A lone tyrosine stands among the leucines, valines and alanines of the binding site on this helix-turn-helix protein from Microbacteriaceae. The site combines helices with a strand, and facing it is a 71-residue minibinder.

The target: MRSSPIRDAATLGLVLRHARIQRGLTQTDLAEILDVHQSYIAGMEAGKSVKAVERLLEMARETGVTIIAEVDDDPVSGPRGNR

The starting binder: MKDDDEDRRPSSIQRRYAREFKRLFRKALGPEDEDVIALGRALRKTGVRLLMKYNDSTFYLNFGNFEIRIV

Structure prediction before any mutation:
Amino acid sequence: MRSSPIRDAATLGLVLRHARIQRGLTQTDLAEILDVHQSYIAGMEAGKSVKAVERLLEMARETGVTIIAEVDDDPVSGPRGNR
Amino acid sequence: MKDDDEDRRPSSIQRRYAREFKRLFRKALGPEDEDVIALGRALRKTGVRLLMKYNDSTFYLNFGNFEIRIV
């Protein structure tokens, strides 16, 4: 079960944190992969990093749209096992 | 769910919703915003996808490419 309704940026951040942990990544690992500072990842997971998410959620509220986050719970297999 | 008949598949109303949501989404998000780009990449790398549900319609929201697809 990997679907979460998103009513605020904090909930999206928690979903992102969960998904990151599922892939075995630290915040620093993900930041390095994305070429950003770790604080960007921490902010995203806390729901602080992107005003655009707040705007998206406002658009959804004004239009009656429900936003759902769907998480792929089977990340890419370990590189050694899948190869 | 729909039979994929051309005359029943996406109604003209559903296509209108998709166009309007795409326009609003791109305007609200600002696809050139560094924070939006980083968030979209993070979601993709962690396997998170966003859906929008409205009435009987579901739309996939590609946060990295800012595309919307009727499902």

Every structure here is predicted, and every effect on binding is computed rather than measured. Each step modifies the incumbent, the best design so far. Residues belong to the binder unless marked as the target's.

Step 1 pairs L29→Y with L43→V. L29, in the first helix, rests on target A52, while L43, in the second, grazes target L12 and L16. The calculation disfavors the pair. Y29 finds no steady partner and V43 only brushes target L16, so either may fit less snugly than leucine.

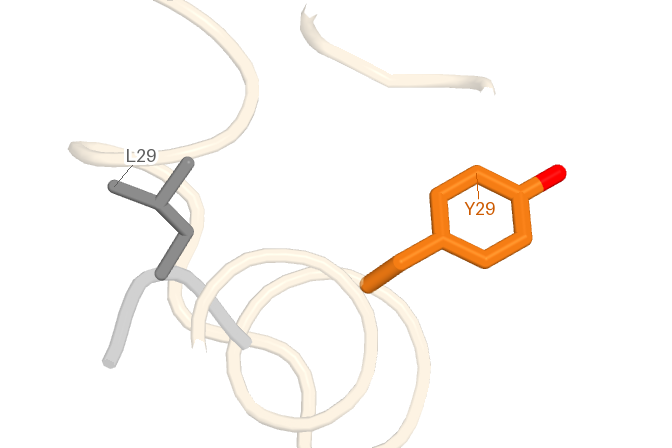
L29→Y, with the old binder overlaid on the new pose, the old side chain gray and the new orange; target residues, blue in close-ups, are too distant to appear. Here and below, any dashes link polar atoms that lie close in one sampled model; only those that persist from model to model count as bonds in the text.

Step 2 tries L39→M and V48→F. L39, in the second helix, meets target M44 and V50, and V48, in the first strand, touches target V15. Together they are predicted to be very harmful. The complex cannot be modelled with confidence, leaving no contacts to explain why.

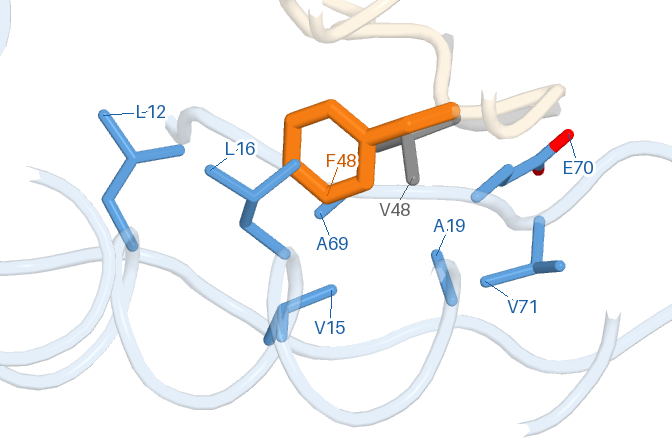
V48→F among target L12, V15, L16, A19 and A69 to V71.

In step 3 come L24→F, at a first-helix contact with target M59, and Y54→S, where the first strand lies against target G64 and V65. This combination is disfavored. F24 still reaches target M59, but S54 hardly touches target V65, suggesting that serine leaves the ring's patch uncovered.

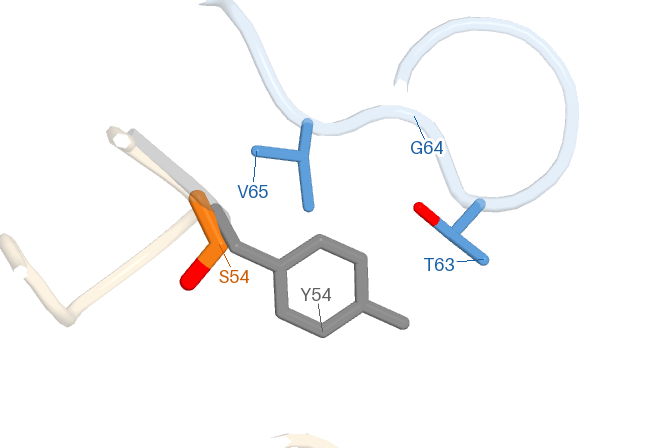
Y54→S beside target T63, G64 and V65.

Step 4 combines L29→A, facing target A52, with A38→L, where the second helix meets target Y40. The predicted effect is harmful. L38 adds target V36, but A29 has no steady contact, a loss that may outweigh the gain.

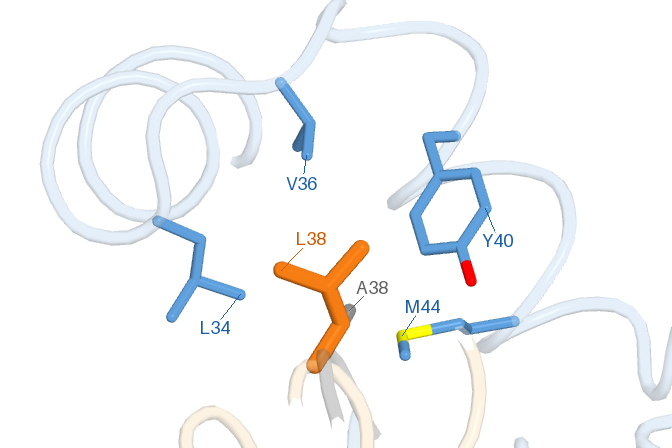
A38→L with target L34, V36, Y40 and M44.

Step 5 makes one substitution, K53→R. This strand lysine lies against target I68 and shares a backbone hydrogen bond with target T66. The calculation favors arginine, and this design replaces the start as incumbent. The contacts are unchanged and do not explain the gain.

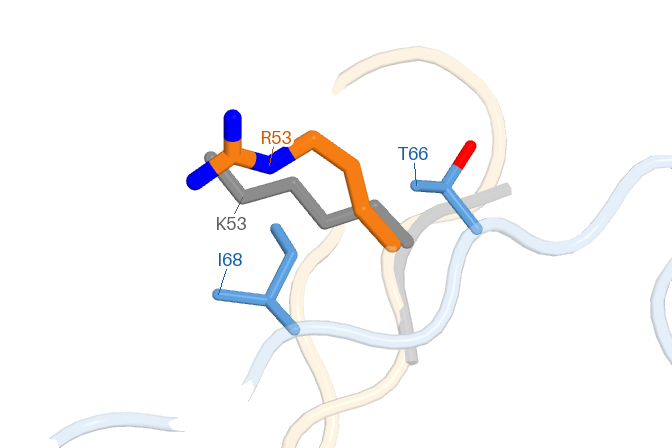
K53→R next to target T66 and I68.

Along the same strand, step 6 tries L51→W. The leucine pairs its backbone with target I68 and leans on target E70. Tryptophan is predicted to be harmful, although it keeps the pairing and hydrogen-bonds to target E70. The cause is unclear, but an added hydrogen bond evidently guarantees nothing.

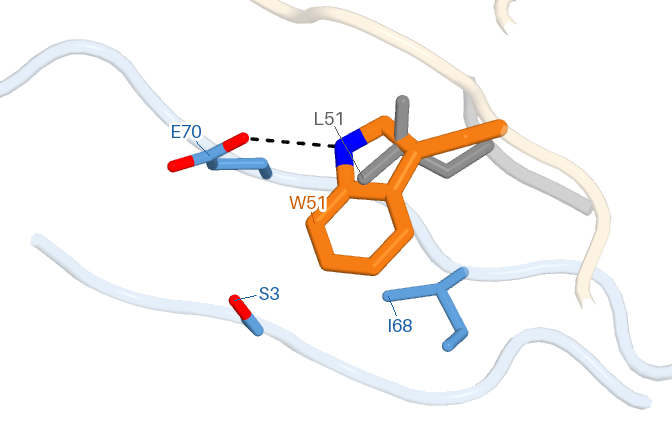
L51→W with target S3, I68 and E70.

Step 7 brings L24→I, at the contact with target M59, and A42→V, where the second helix touches target L16. The pair is predicted to be helpful, and both join R53 in the incumbent. I24 keeps its partner, V42 extends to target L34 and M44, and F25 picks up target A60. Valine's two extra methyl groups plausibly fill a hydrophobic gap, though either substitution could be responsible.

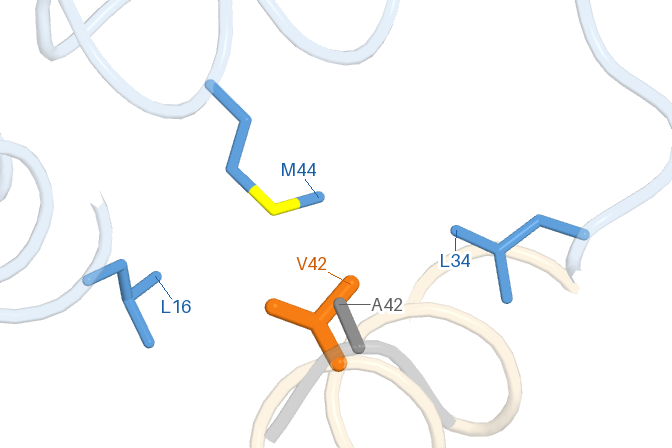
A42→V among target L16, L34 and M44.

Step 8 couples E6→D, in a loop with no steady target contact, to Y54→R, at the ring covering target G64 and V65. The calculation strongly disfavors the result. D6 has no steady partner either, and R54 retains only target V65, making the missing ring the likelier cause.

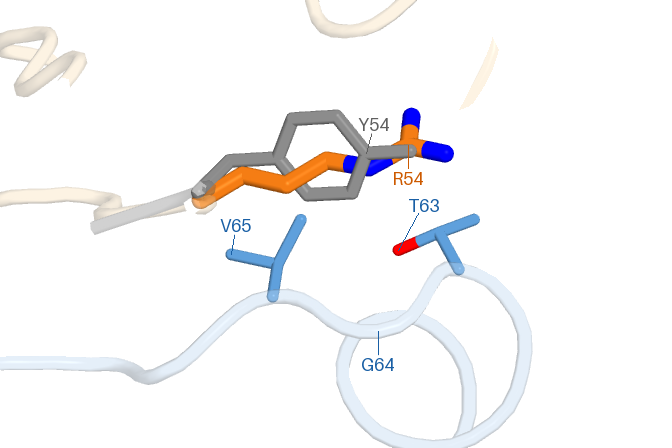
Y54→R near target T63, G64 and V65.

Step 9 introduces K45→E and L61→P. K45, in the second helix, lies across target L30 and I33, while L61, in the second strand, skims target L56. These are predicted to be very harmful together. E45 keeps both partners and adds target L34, whereas P61 loses its contact. Proline lacks a backbone NH and may disturb the strand, but the charge reversal could also matter.

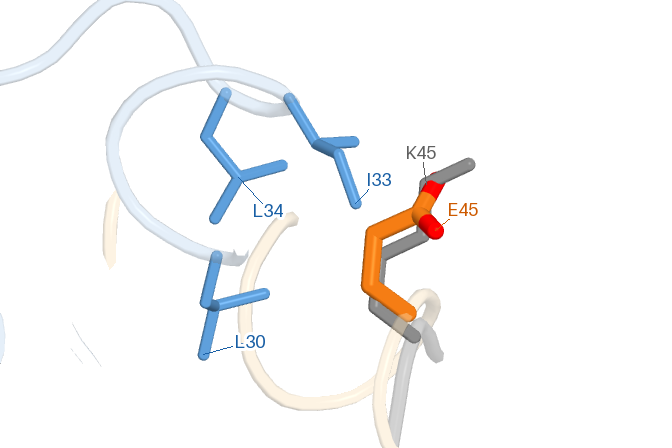
K45→E against target L30, I33 and L34.

Step 10 is V48→R, at a strand valine now nestled against target V15 and L16. Arginine is disfavored. It touches target V15, A19 and V71 and hydrogen-bonds to target Q22, but leaves target L16. A compact, uncharged side chain probably suits this greasy spot better.

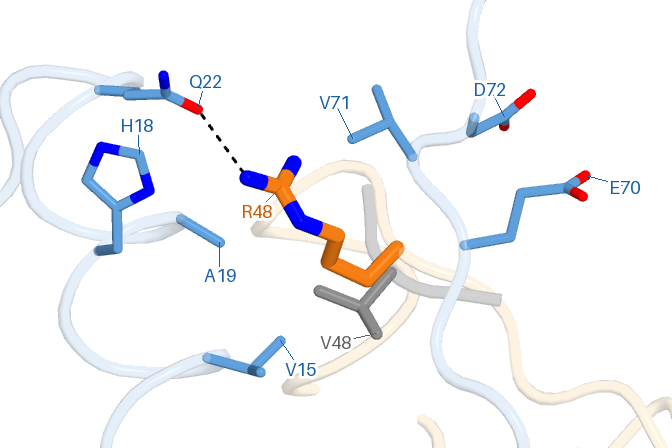
V48→R with target V15, H18, A19, Q22 and E70 to D72.

In step 11, V36→P changes a second-helix residue resting on target A52. The calculation disfavors it heavily. P36 keeps that contact, but the first helix loses packing against target R55, M59 and A60. Proline may distort its own helix and so shift the neighboring one.

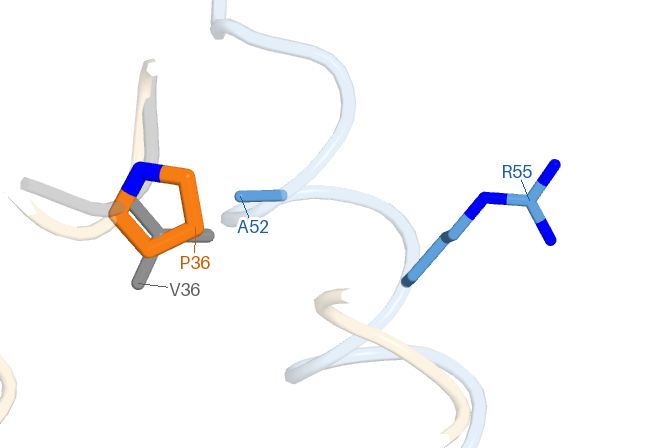
V36→P beside target A52 and R55.

Step 12 joins L39→F to L50→I. In the incumbent, L39 only grazes target L16, A52 and V53, and strand residue L50 sits on target A69. The calculation favors the pair, and both are carried forward. F39 settles against target L12, M44, A52 and V53, while I50 makes only glancing contacts. The ring may fill space that leucine leaves empty, although its effect is not isolated.

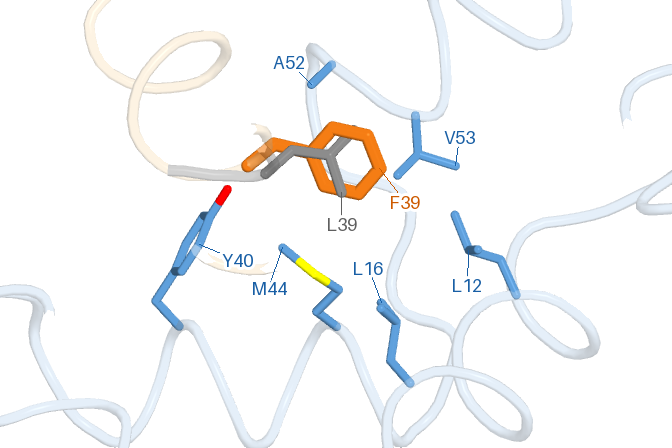
L39→F among target L12, L16, Y40, M44, A52 and V53.

Step 13 applies L29→A and A38→L to this incumbent. L29 now touches target A52, R55 and L56, with a backbone hydrogen bond to that arginine, and A38 meets target Y40. The predicted effect is very harmful. L38 again adds target V36, and A29 keeps no steady contact. The penalty may exceed that of step 4 because L29 now has more to lose.

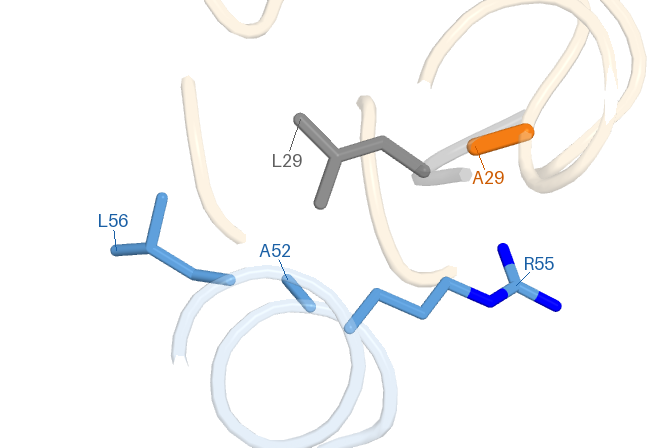
L29→A with target A52, R55 and L56.

Step 14 takes Y54→R alone, with the tyrosine still on target G64 and V65. It is predicted to be harmful. Arginine, like serine, gives up target G64, supporting the idea that a flat ring suits the backbone that glycine leaves exposed.

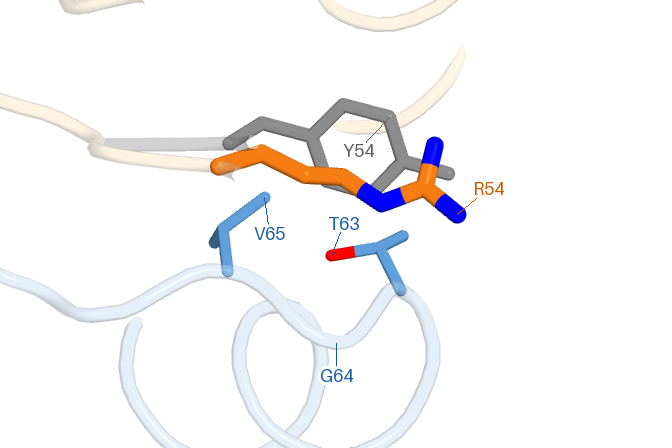
Y54→R alongside target T63, G64 and V65.

Step 15 tries I50→P, where isoleucine lightly touches target L56, I67, I68 and A69. Proline is strongly disfavored. It only brushes target I68, and F25 and A28 lose contacts too. Position 50 lies between two residues that pair with the target's strand, so its backbone shape probably matters despite its light contacts.

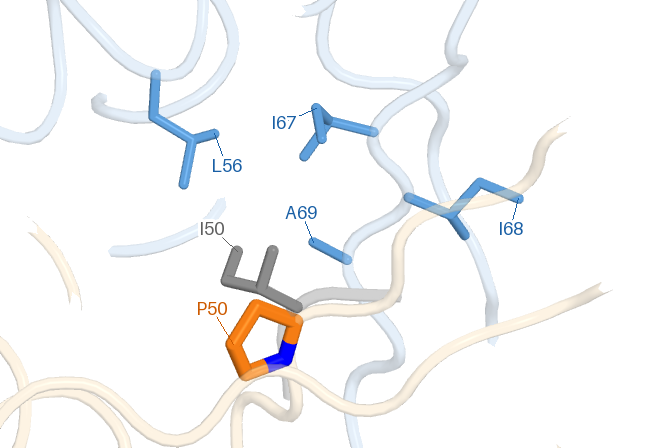
I50→P near target L56, I67, I68 and A69.

Step 16 makes V36→R and K45→A in the second helix, where valine meets target A52 and lysine spans target L30 and I33. The combination is predicted to be very harmful. R36 still touches target A52, but A45 only skims its surroundings, and F25 and D35 lose packing. Removing lysine's long hydrocarbon stem, crowding in an arginine, or both could account for it.

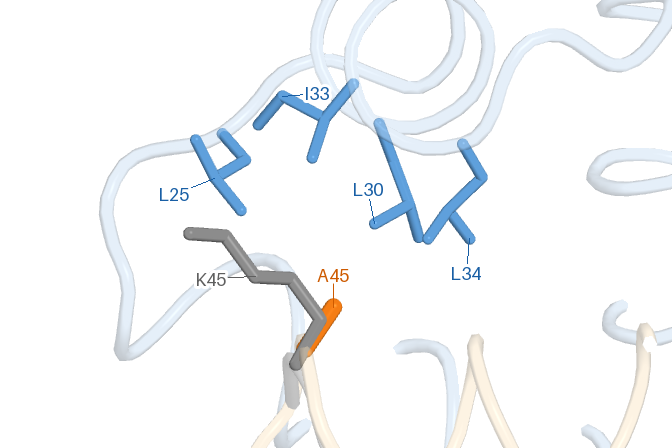
K45→A with target L25, L30, I33 and L34.

The best design overall comes from step 12 and carries L24→I, L39→F, A42→V, L50→I and K53→R. The calculation strongly favors it over the start, and its interface is predicted with confidence.

Its sequence: MKDDDEDRRPSSIQRRYAREFKRIFRKALGPEDEDVIAFGRVLRKTGVRILMRYNDSTFYLNFGNFEIRIV

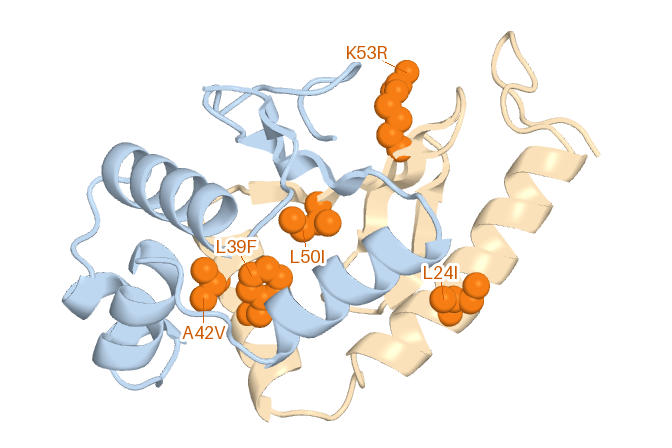
The final complex, with the target pale blue, the binder pale orange and side chains that differ from the start as orange spheres.

For this target, the predictions favor a strand that pairs with the target's own, backed by two helices with hydrophobic faces. The backbones of G47, R49, L51 and R53 bond to target D72, E70, I68 and T66, respectively. Along that stretch, the preferences are for compact V48 over arginine, L51 over tryptophan, R53 over lysine, and an aromatic Y54 covering target G64 and V65.

In the first helix, the favored design sets nonpolar F21, I24, F25 and L29 against the patch around target A52, L56, M59 and V65. In the second, it uses aromatic F39, small branched V36 and V42, and the long stem of K45, though these positions are only tested in paired substitutions. Polar contacts complete the modelled interface, with D33 forming a salt bridge to target R55 and D35 hydrogen-bonding to target Y40, the lone tyrosine. The predictions argue against proline in the binder's helices and strands, against trimming well-packed side chains to alanine or serine, and against arginine in place of the residues that cover nonpolar patches.